The target is a bacterial transcriptional regulator, possibly a single domain of it.

Target sequence: MATEIQTAQDIWPQLSSIVFVPRTERGYQQLSTLREELIALIGESENHPLISLMEVVETLIEKYESEQESAEREDWYALSMQ

Starting minibinder sequence: IAELIRRLDDEQFLEVLEELRRLYVEVARRYPDDPAARRFLRGLRRLFRPPGPSQAARNHLFFIARRLRNDPDGRPYYEAVIDIMRRILAQ

Predicted complex (target, then binder):
Amino acid sequence: MATEIQTAQDIWPQLSSIVFVPRTERGYQQLSTLREELIALIGESENHPLISLMEVVETLIEKYESEQESAEREDWYALSMQ
Amino acid sequence: IAELIRRLDDEQFLEVLEELRRLYVEVARRYPDDPAARRFLRGLRRLFRPPGPSQAARNHLFFIARRLRNDPDGRPYYEAVIDIMRRILAQ
């Protein structure tokens, strides 16, 4: 009945060190490193079991980048022209 | 997607990257506030970081194309990326 909450209580303390909402530059860099490792591991596979983890990690990264982009729009735009 | 990327030799892959840089500038100019455009452009920046035609760069292009294919708002960008690869392969 509450099996999913019991599972979360059992797993989350370890999992939360690698999957979390980034609130600092350090956390963002940690997730970015994980994303790069996942891209390398998954390669060109269409059905790798870790694809869903990569999608979660990407979503968390995009949230952070979108928030920073609002404050740094011109710098980001200028840098991309290199 | 994977087959197209595998068919590109190193010179063709670099040509694809150059065309994607041109696309980046045009999308940034035309759609500066569109969330789907901004997601696409962020992905392209990550693709542009590795120098040269490495397997890492190819994996990144595959990831970007796959993500765009699965995003309803990203469909025009997906088609543009696919069209660039097909055009260069047809040379």
């Amino acid at each position: 009945m509450a099996t999913e909450i019991q599972t979360a209580q059992d797993i989350w303390p370890q999992l939360s060190s690698i999957v979390f909402v980034p609130r600092t530059e350090r956390g963002y860099q940690q997730l970015s490193t994980l994303r790069e490792e996942l891209i390398a591991l998954i390669g060109e596979s269409e059905n790798h079991p870790l694809i869903s983890l990569m999608e979660v990690v990407e979503t968390l990264i995009e949230k952070y980048e979108s928030e920073q982009e609002s404050a740094e729009r011109e710098d980001w735009y200028a840098l991309s022209m290199q | 997607i994977a087959e197209l990327i595998r068919r590109l030799d190193d010179e063709q892959f670099l040509e694809v990257l150059e065309e994607l840089r041109r696309l980046y500038v045009e999308v940034a100019r035309r759609y500066p506030d569109d969330p789907a455009a901004r997601r696409f452009l962020r992905g392209l920046r990550r693709l542009f970081r590795p120098p040269g035609p490495s397997q890492a760069a190819r994996n990144h292009l595959f990831f970007i194309a796959r993500r765009l294919r699965n995003d309803p708002d990203g469909r025009p960008y997906y088609e543009a990326v696919i069209d660039i690869m097909r055009r260069i392969l047809a040379q």

All structures and outcomes described here are computed, and none has been measured in an experiment.

## Mutant 1

The starting design, our first reference, has no reliably modelled position on the target, so its contacts are unknown. What does Arg42His, in the binder's third helix, do?

Result: The mutation is predicted to be deleterious. Placement remains uncertain, but losing a positive charge may be costly against this acidic target.

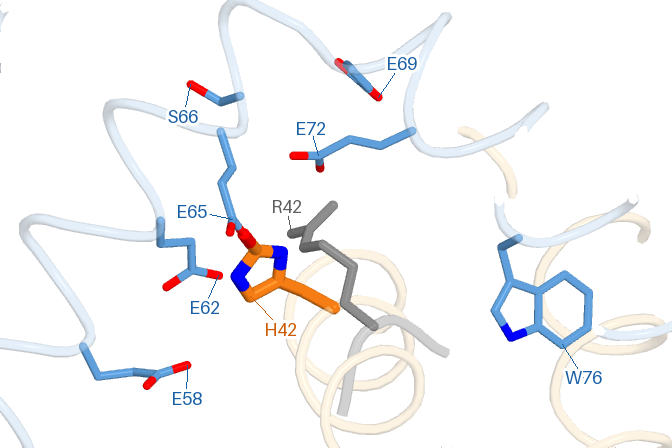
Arg42His near target Glu62, Glu65 and Glu69, with the old side chain gray, the new one orange and target residues blue. Each close-up shows one of several predicted models, with close polar atoms joined by dashes; a bond that most other predictions lack is treated as absent in the text.

## Mutant 2

Binder Phe63, in helix 4, likewise has no established contacts. How does Phe63Gly fare?

Result: It is predicted to be deleterious, again without a dependable docking position. Glycine removes a large nonpolar surface and may loosen the helix.

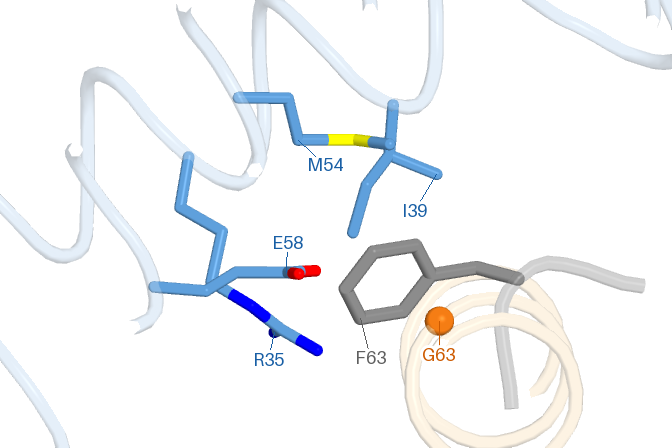
Phe63Gly with target Arg35, Ile39, Met54 and Glu58.

## Mutant 3

What happens when Val25Glu puts a charge in helix 2, at a binder site with no known partner?

Result: The change is predicted to be neutral, and the reference stays. Binder Glu25 makes no consistent target contact, which may explain the indifference.

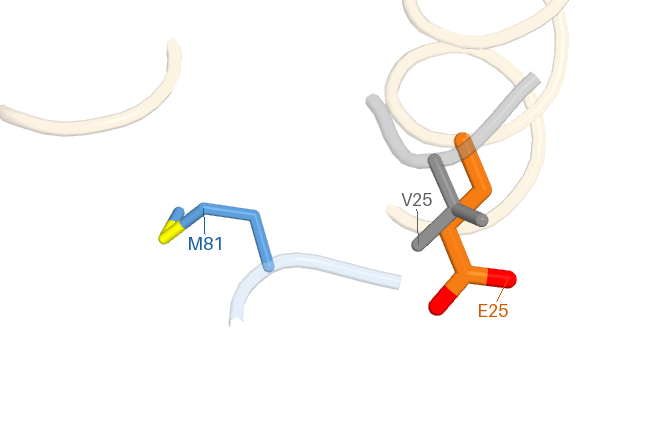
Val25Glu with target Met81.

## Mutant 4

His60Phe swaps a polar ring for a nonpolar one in binder helix 4, where contacts are still undefined. Does it matter?

Result: This mutant is predicted to be neutral and is not kept. Neither version docks convincingly, so it reveals little about the site.

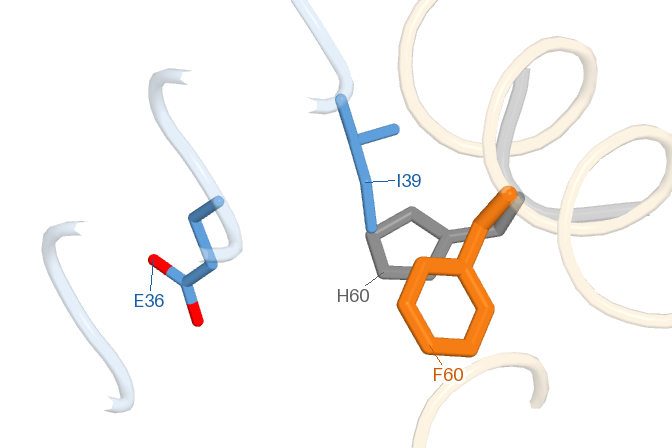
His60Phe with target Glu36 and Ile39.

## Mutant 5

Ile1Met/Asn70Gln alters the binder's N-terminus and helix 4, neither with known contacts. What does the pair do?

Result: It is predicted to be beneficial and becomes the reference. Binder Gln70 hydrogen-bonds to target Glu55, while binder Met1 grazes target Glu46. Glutamine's extra reach may help, though neither mutation is tested alone.

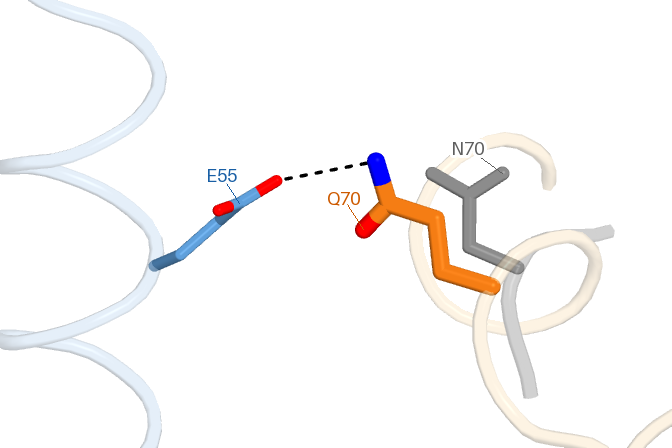
Asn70Gln with target Glu55.

## Mutant 6

In the reference, binder Phe62 of helix 4 lies against the target loop from Gly43 to Glu46. What is the effect of Phe62Lys?

Result: The mutation is predicted to be strongly deleterious, and the binder loses its defined placement. Although the loop is acidic, this spot seems to need nonpolar packing more than an opposite charge.

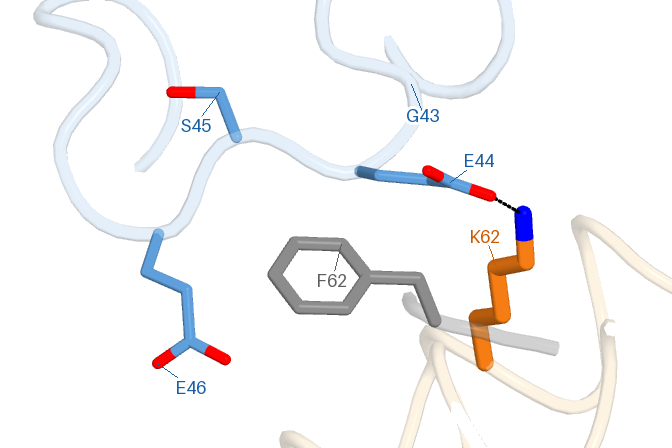
Phe62Lys with target Gly43, Glu44, Ser45 and Glu46.

## Mutant 7

Binder Arg39, in helix 3, rests on target Glu62. Binder His60 hydrogen-bonds to target Glu36 and touches target Ile39. How does Arg39Gln/His60Ile compare?

Result: The pair is predicted to be deleterious, with no reliable docking. Glutamine gives up a charge beside an acid, and isoleucine cannot make the hydrogen bond. Either loss could be responsible.

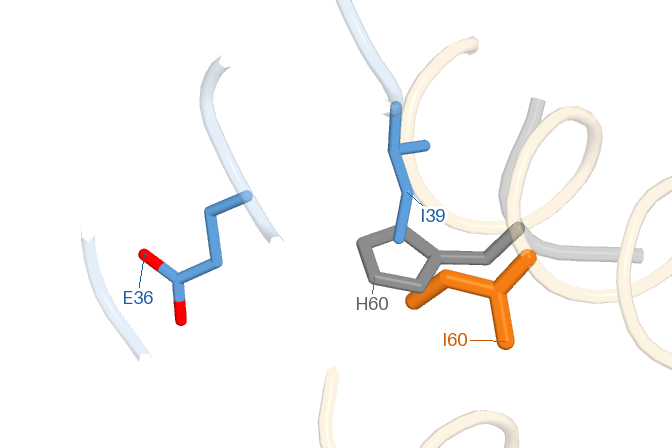
His60Ile with target Glu36 and Ile39.

## Mutant 8

Binder Arg42 forms salt bridges with target Glu65 and Glu69. What follows from Arg42Ser/His60Leu, which also replaces the histidine bonded to target Glu36?

Result: The mutant is predicted to be strongly deleterious, and its placement is uncertain. Serine is short and uncharged, so it cannot bridge the acids. That fits the earlier Arg42His outcome, but leucine's lack of a polar group may also contribute.

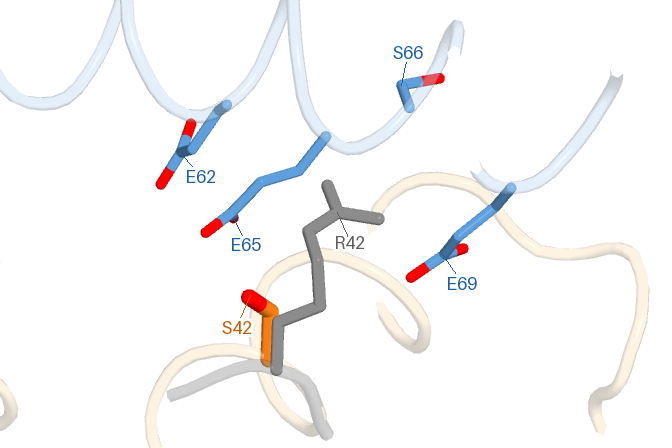
Arg42Ser, overlaid on the reference's pose, with target Glu62, Glu65, Ser66 and Glu69.

## Mutant 9

In binder helix 4, Arg66 hydrogen-bonds to the backbone of target Ser45 and leans on target Ile51. Binder Arg67 touches target Glu58, hydrogen-bonds to target Thr59 and pairs with target Glu62. What does Arg66Lys/Arg67Thr do?

Result: It is predicted to be strongly deleterious, leaving no well-defined complex. Lysine keeps the charge but lacks arginine's broad hydrogen-bonding tip, while threonine loses both charge and reach. Their effects cannot be separated.

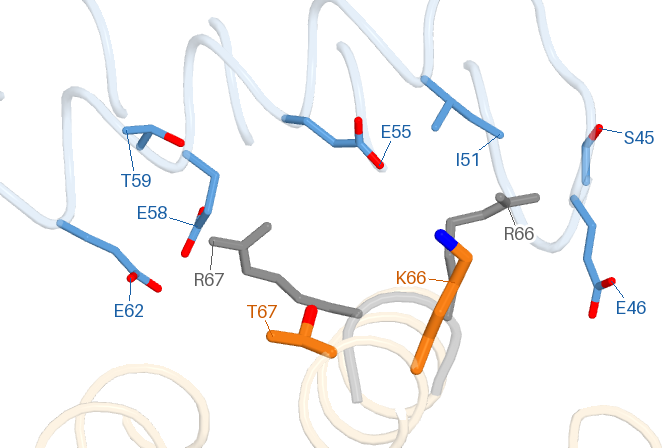
Arg66Lys/Arg67Thr with target Ser45, Ile51, Glu58, Thr59 and Glu62.

## Mutant 10

Binder Arg6, in helix 1, forms a salt bridge with target Glu44. Binder Arg46, in helix 3, bridges target Glu58 and Glu65 but also presses against the like-charged target Arg35. How does Arg6Leu/Arg46Ile fare?

Result: Together these mutations are predicted to be strongly deleterious, and docking becomes unreliable. The lost salt bridges probably outweigh any relief from repulsion.

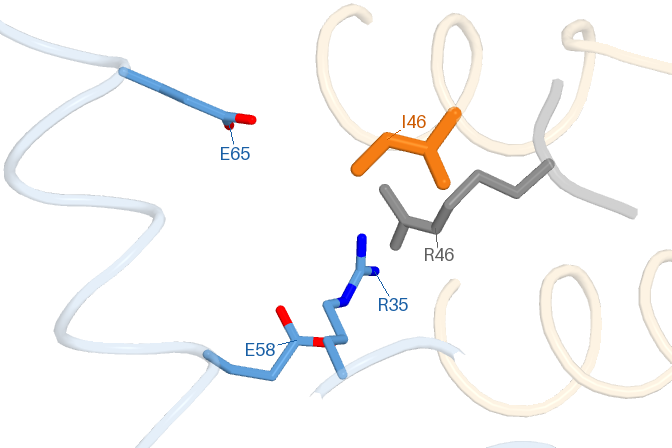
Arg46Ile with target Arg35, Glu58 and Glu65.

## Mutant 11

Binder Met1 only brushes target Glu46. What comes of adding a positive side chain with Met1Lys?

Result: The mutation is predicted to be neutral and is not carried forward. Binder Lys1 finds no lasting partner, and binder Phe62 loses contact with target Ser45. The chain end may be too mobile to hold a salt bridge.

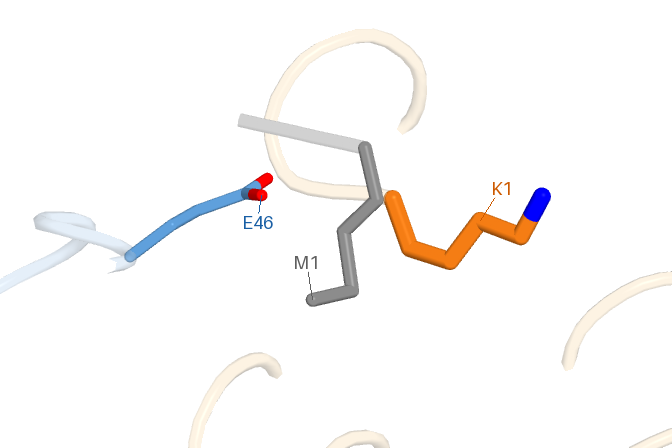
Met1Lys with target Glu46.

## Mutant 12

Binder Met85, in helix 5, has no consistent contact with the target. What does Met85Ile do?

Result: It is predicted to be beneficial, giving a new reference. Isoleucine makes no regular target contact either, so the interface does not explain the gain. Packing within the binder is one possibility.

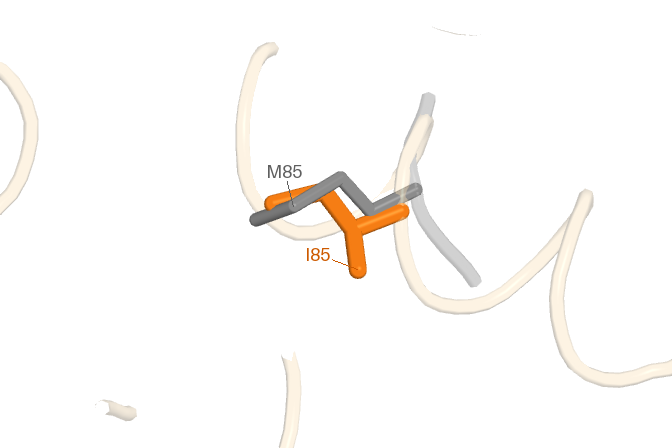
Met85Ile, with no target residue close enough to draw.

## Mutant 13

Arg6Lys/Arg67Ala changes the binder arginine paired with target Glu44 and the one that meets target Glu58, Thr59 and Glu62. What is the outcome?

Result: The combination is predicted to be strongly deleterious, with no settled placement. Alanine can replace none of the arginine's polar bonds, making it the likelier cause, but the conservative lysine swap cannot be ruled out.

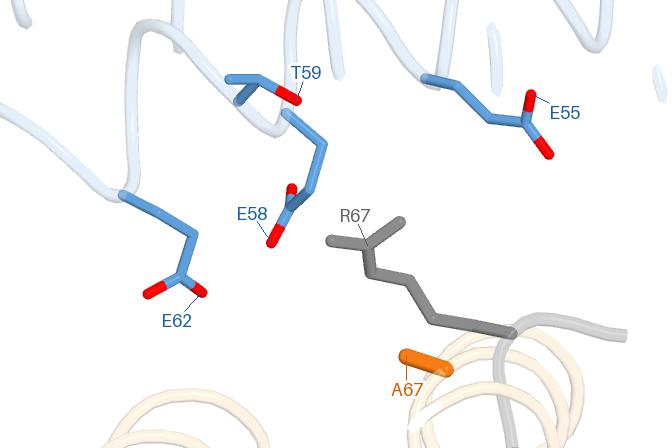
Arg67Ala with target Glu55, Glu58, Thr59 and Glu62.

## Mutant 14

Binder Gly43, in helix 3, has no regular partner, while binder Phe62 covers target Glu44, Ser45 and Glu46. How does Gly43His/Phe62Met compare?

Result: This pair is predicted to be beneficial and joins the reference. Binder His43 packs against and hydrogen-bonds to target Glu58, and binder Met62 rests on target Glu44. Binder Arg66 gains a hydrogen bond to the backbone of target Gly43, and binder Gln70 now packs on target Glu55.

In exchange, binder Arg6 and Gln55 lose their bonds to target Glu44, and binder Arg67 no longer packs on target Glu58. Histidine may fill an unused space while methionine preserves nonpolar contact, but neither can be credited alone.

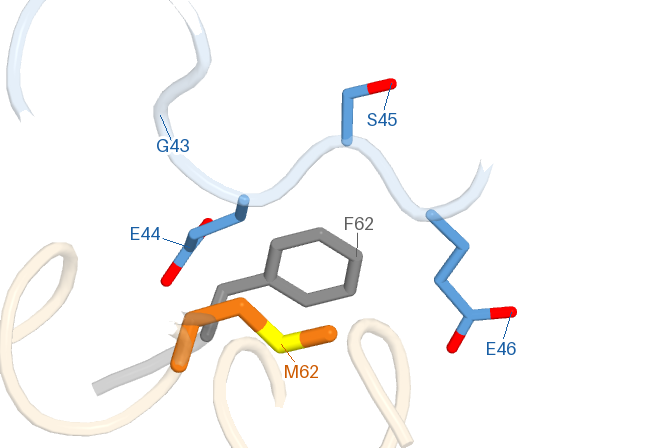
Phe62Met with target Gly43, Glu44, Ser45 and Glu46.

## Mutant 15

Pro50 sits in a binder loop without steady target contact. What is the effect of Pro50Val?

Result: The mutation is predicted to be beneficial, and the reference takes it on. Valine gains no target partner, and binder Arg38 stops packing on target Glu69. These contacts do not account for the improvement, though a less constrained loop might.

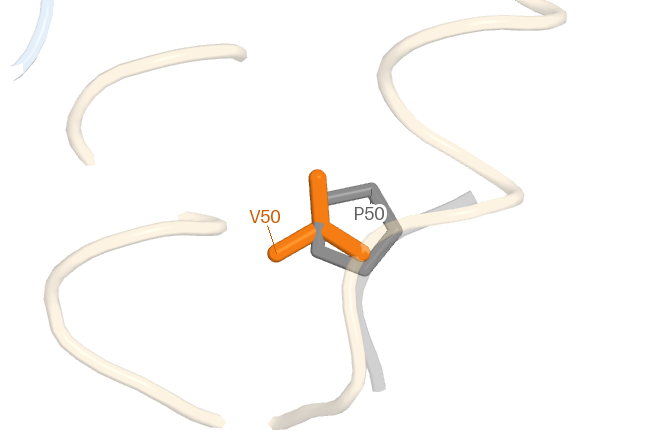
Pro50Val, with no target residue within drawing range.

## Mutant 16

Binder His43 bonds to target Glu58. Binder Arg66 bonds to the backbone of target Gly43 and Ser45 and lies against target Ile51 and Met54. What does His43Arg/Arg66Met do?

Result: The mutant is predicted to be strongly deleterious and no longer docks reliably. Methionine could preserve the packing but not the backbone hydrogen bonds, and arginine may be too long for the histidine's place. Either could be at fault.

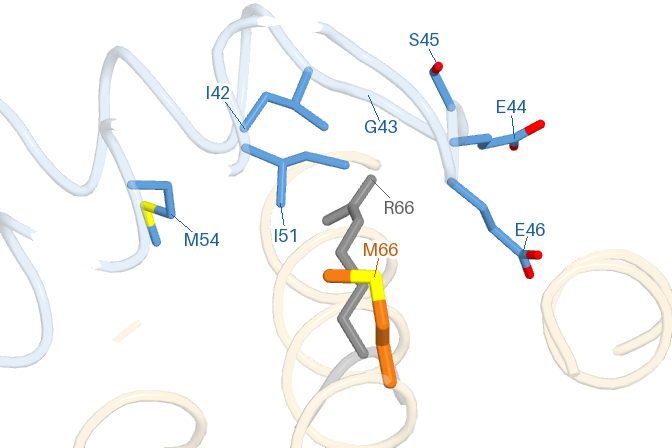
Arg66Met with target Gly43, Ser45, Ile51 and Met54.

## Mutant 17

Binder Met62 packs against target Glu44. How does Met62Lys, similar in length but charged, fare?

Result: It is predicted to be strongly deleterious, and the placement dissolves. Lysine has now fared badly in place of both phenylalanine and methionine, suggesting a cost to burying a charge against this loop.

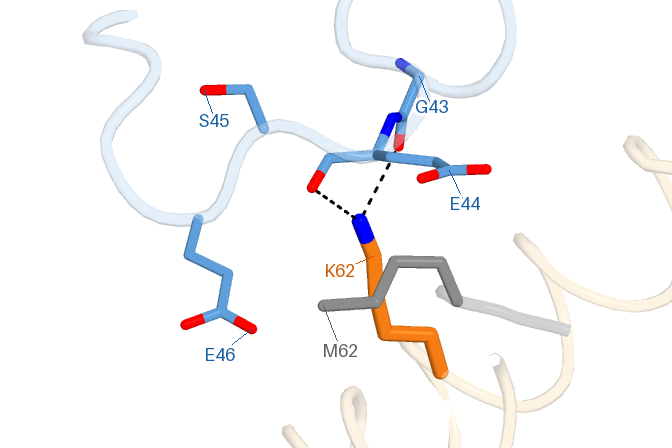
Met62Lys with target Gly43, Glu44, Ser45 and Glu46.

## The design and its target

The best design is mutant 15, carrying Ile1Met/Gly43His/Pro50Val/Phe62Met/Asn70Gln/Met85Ile. It is predicted to be far better than the start, with a confidently modelled interface.

Final sequence: MAELIRRLDDEQFLEVLEELRRLYVEVARRYPDDPAARRFLRHLRRLFRVPGPSQAARNHLMFIARRLRQDPDGRPYYEAVIDIIRRILAQ

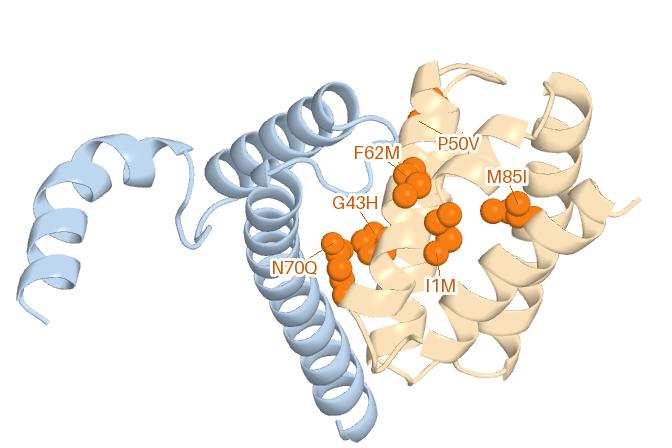
The final complex, with the target pale blue, the binder pale orange and the side chains that differ from the start as orange spheres.

The predictions favor a binder whose third and fourth helices meet the target's glutamates with long, positive side chains. Binder Arg42 pairs with target Glu65 and Glu69, binder Arg67 with target Glu62, and binder Arg66 reaches the backbone of the target's Gly43–Ser45 loop. Hydrogen bonds complete the polar surface, from binder His43 to target Glu58 and from binder His60 to target Glu36, while binder Gln70 rests on target Glu55. Much of this evidence comes from paired mutations, so individual contributions remain uncertain.

The predictions also favor bulky nonpolar side chains at two binder positions: phenylalanine at 63, against target Arg35, Ile39, Met54 and Glu58, and methionine or phenylalanine at 62, against target Glu44. They argue against lysine at binder position 62, glycine at 63, and shortening or neutralizing the interface arginines. Away from the target, they prefer Val50 and Ile85 in the binder, for reasons the contacts do not reveal.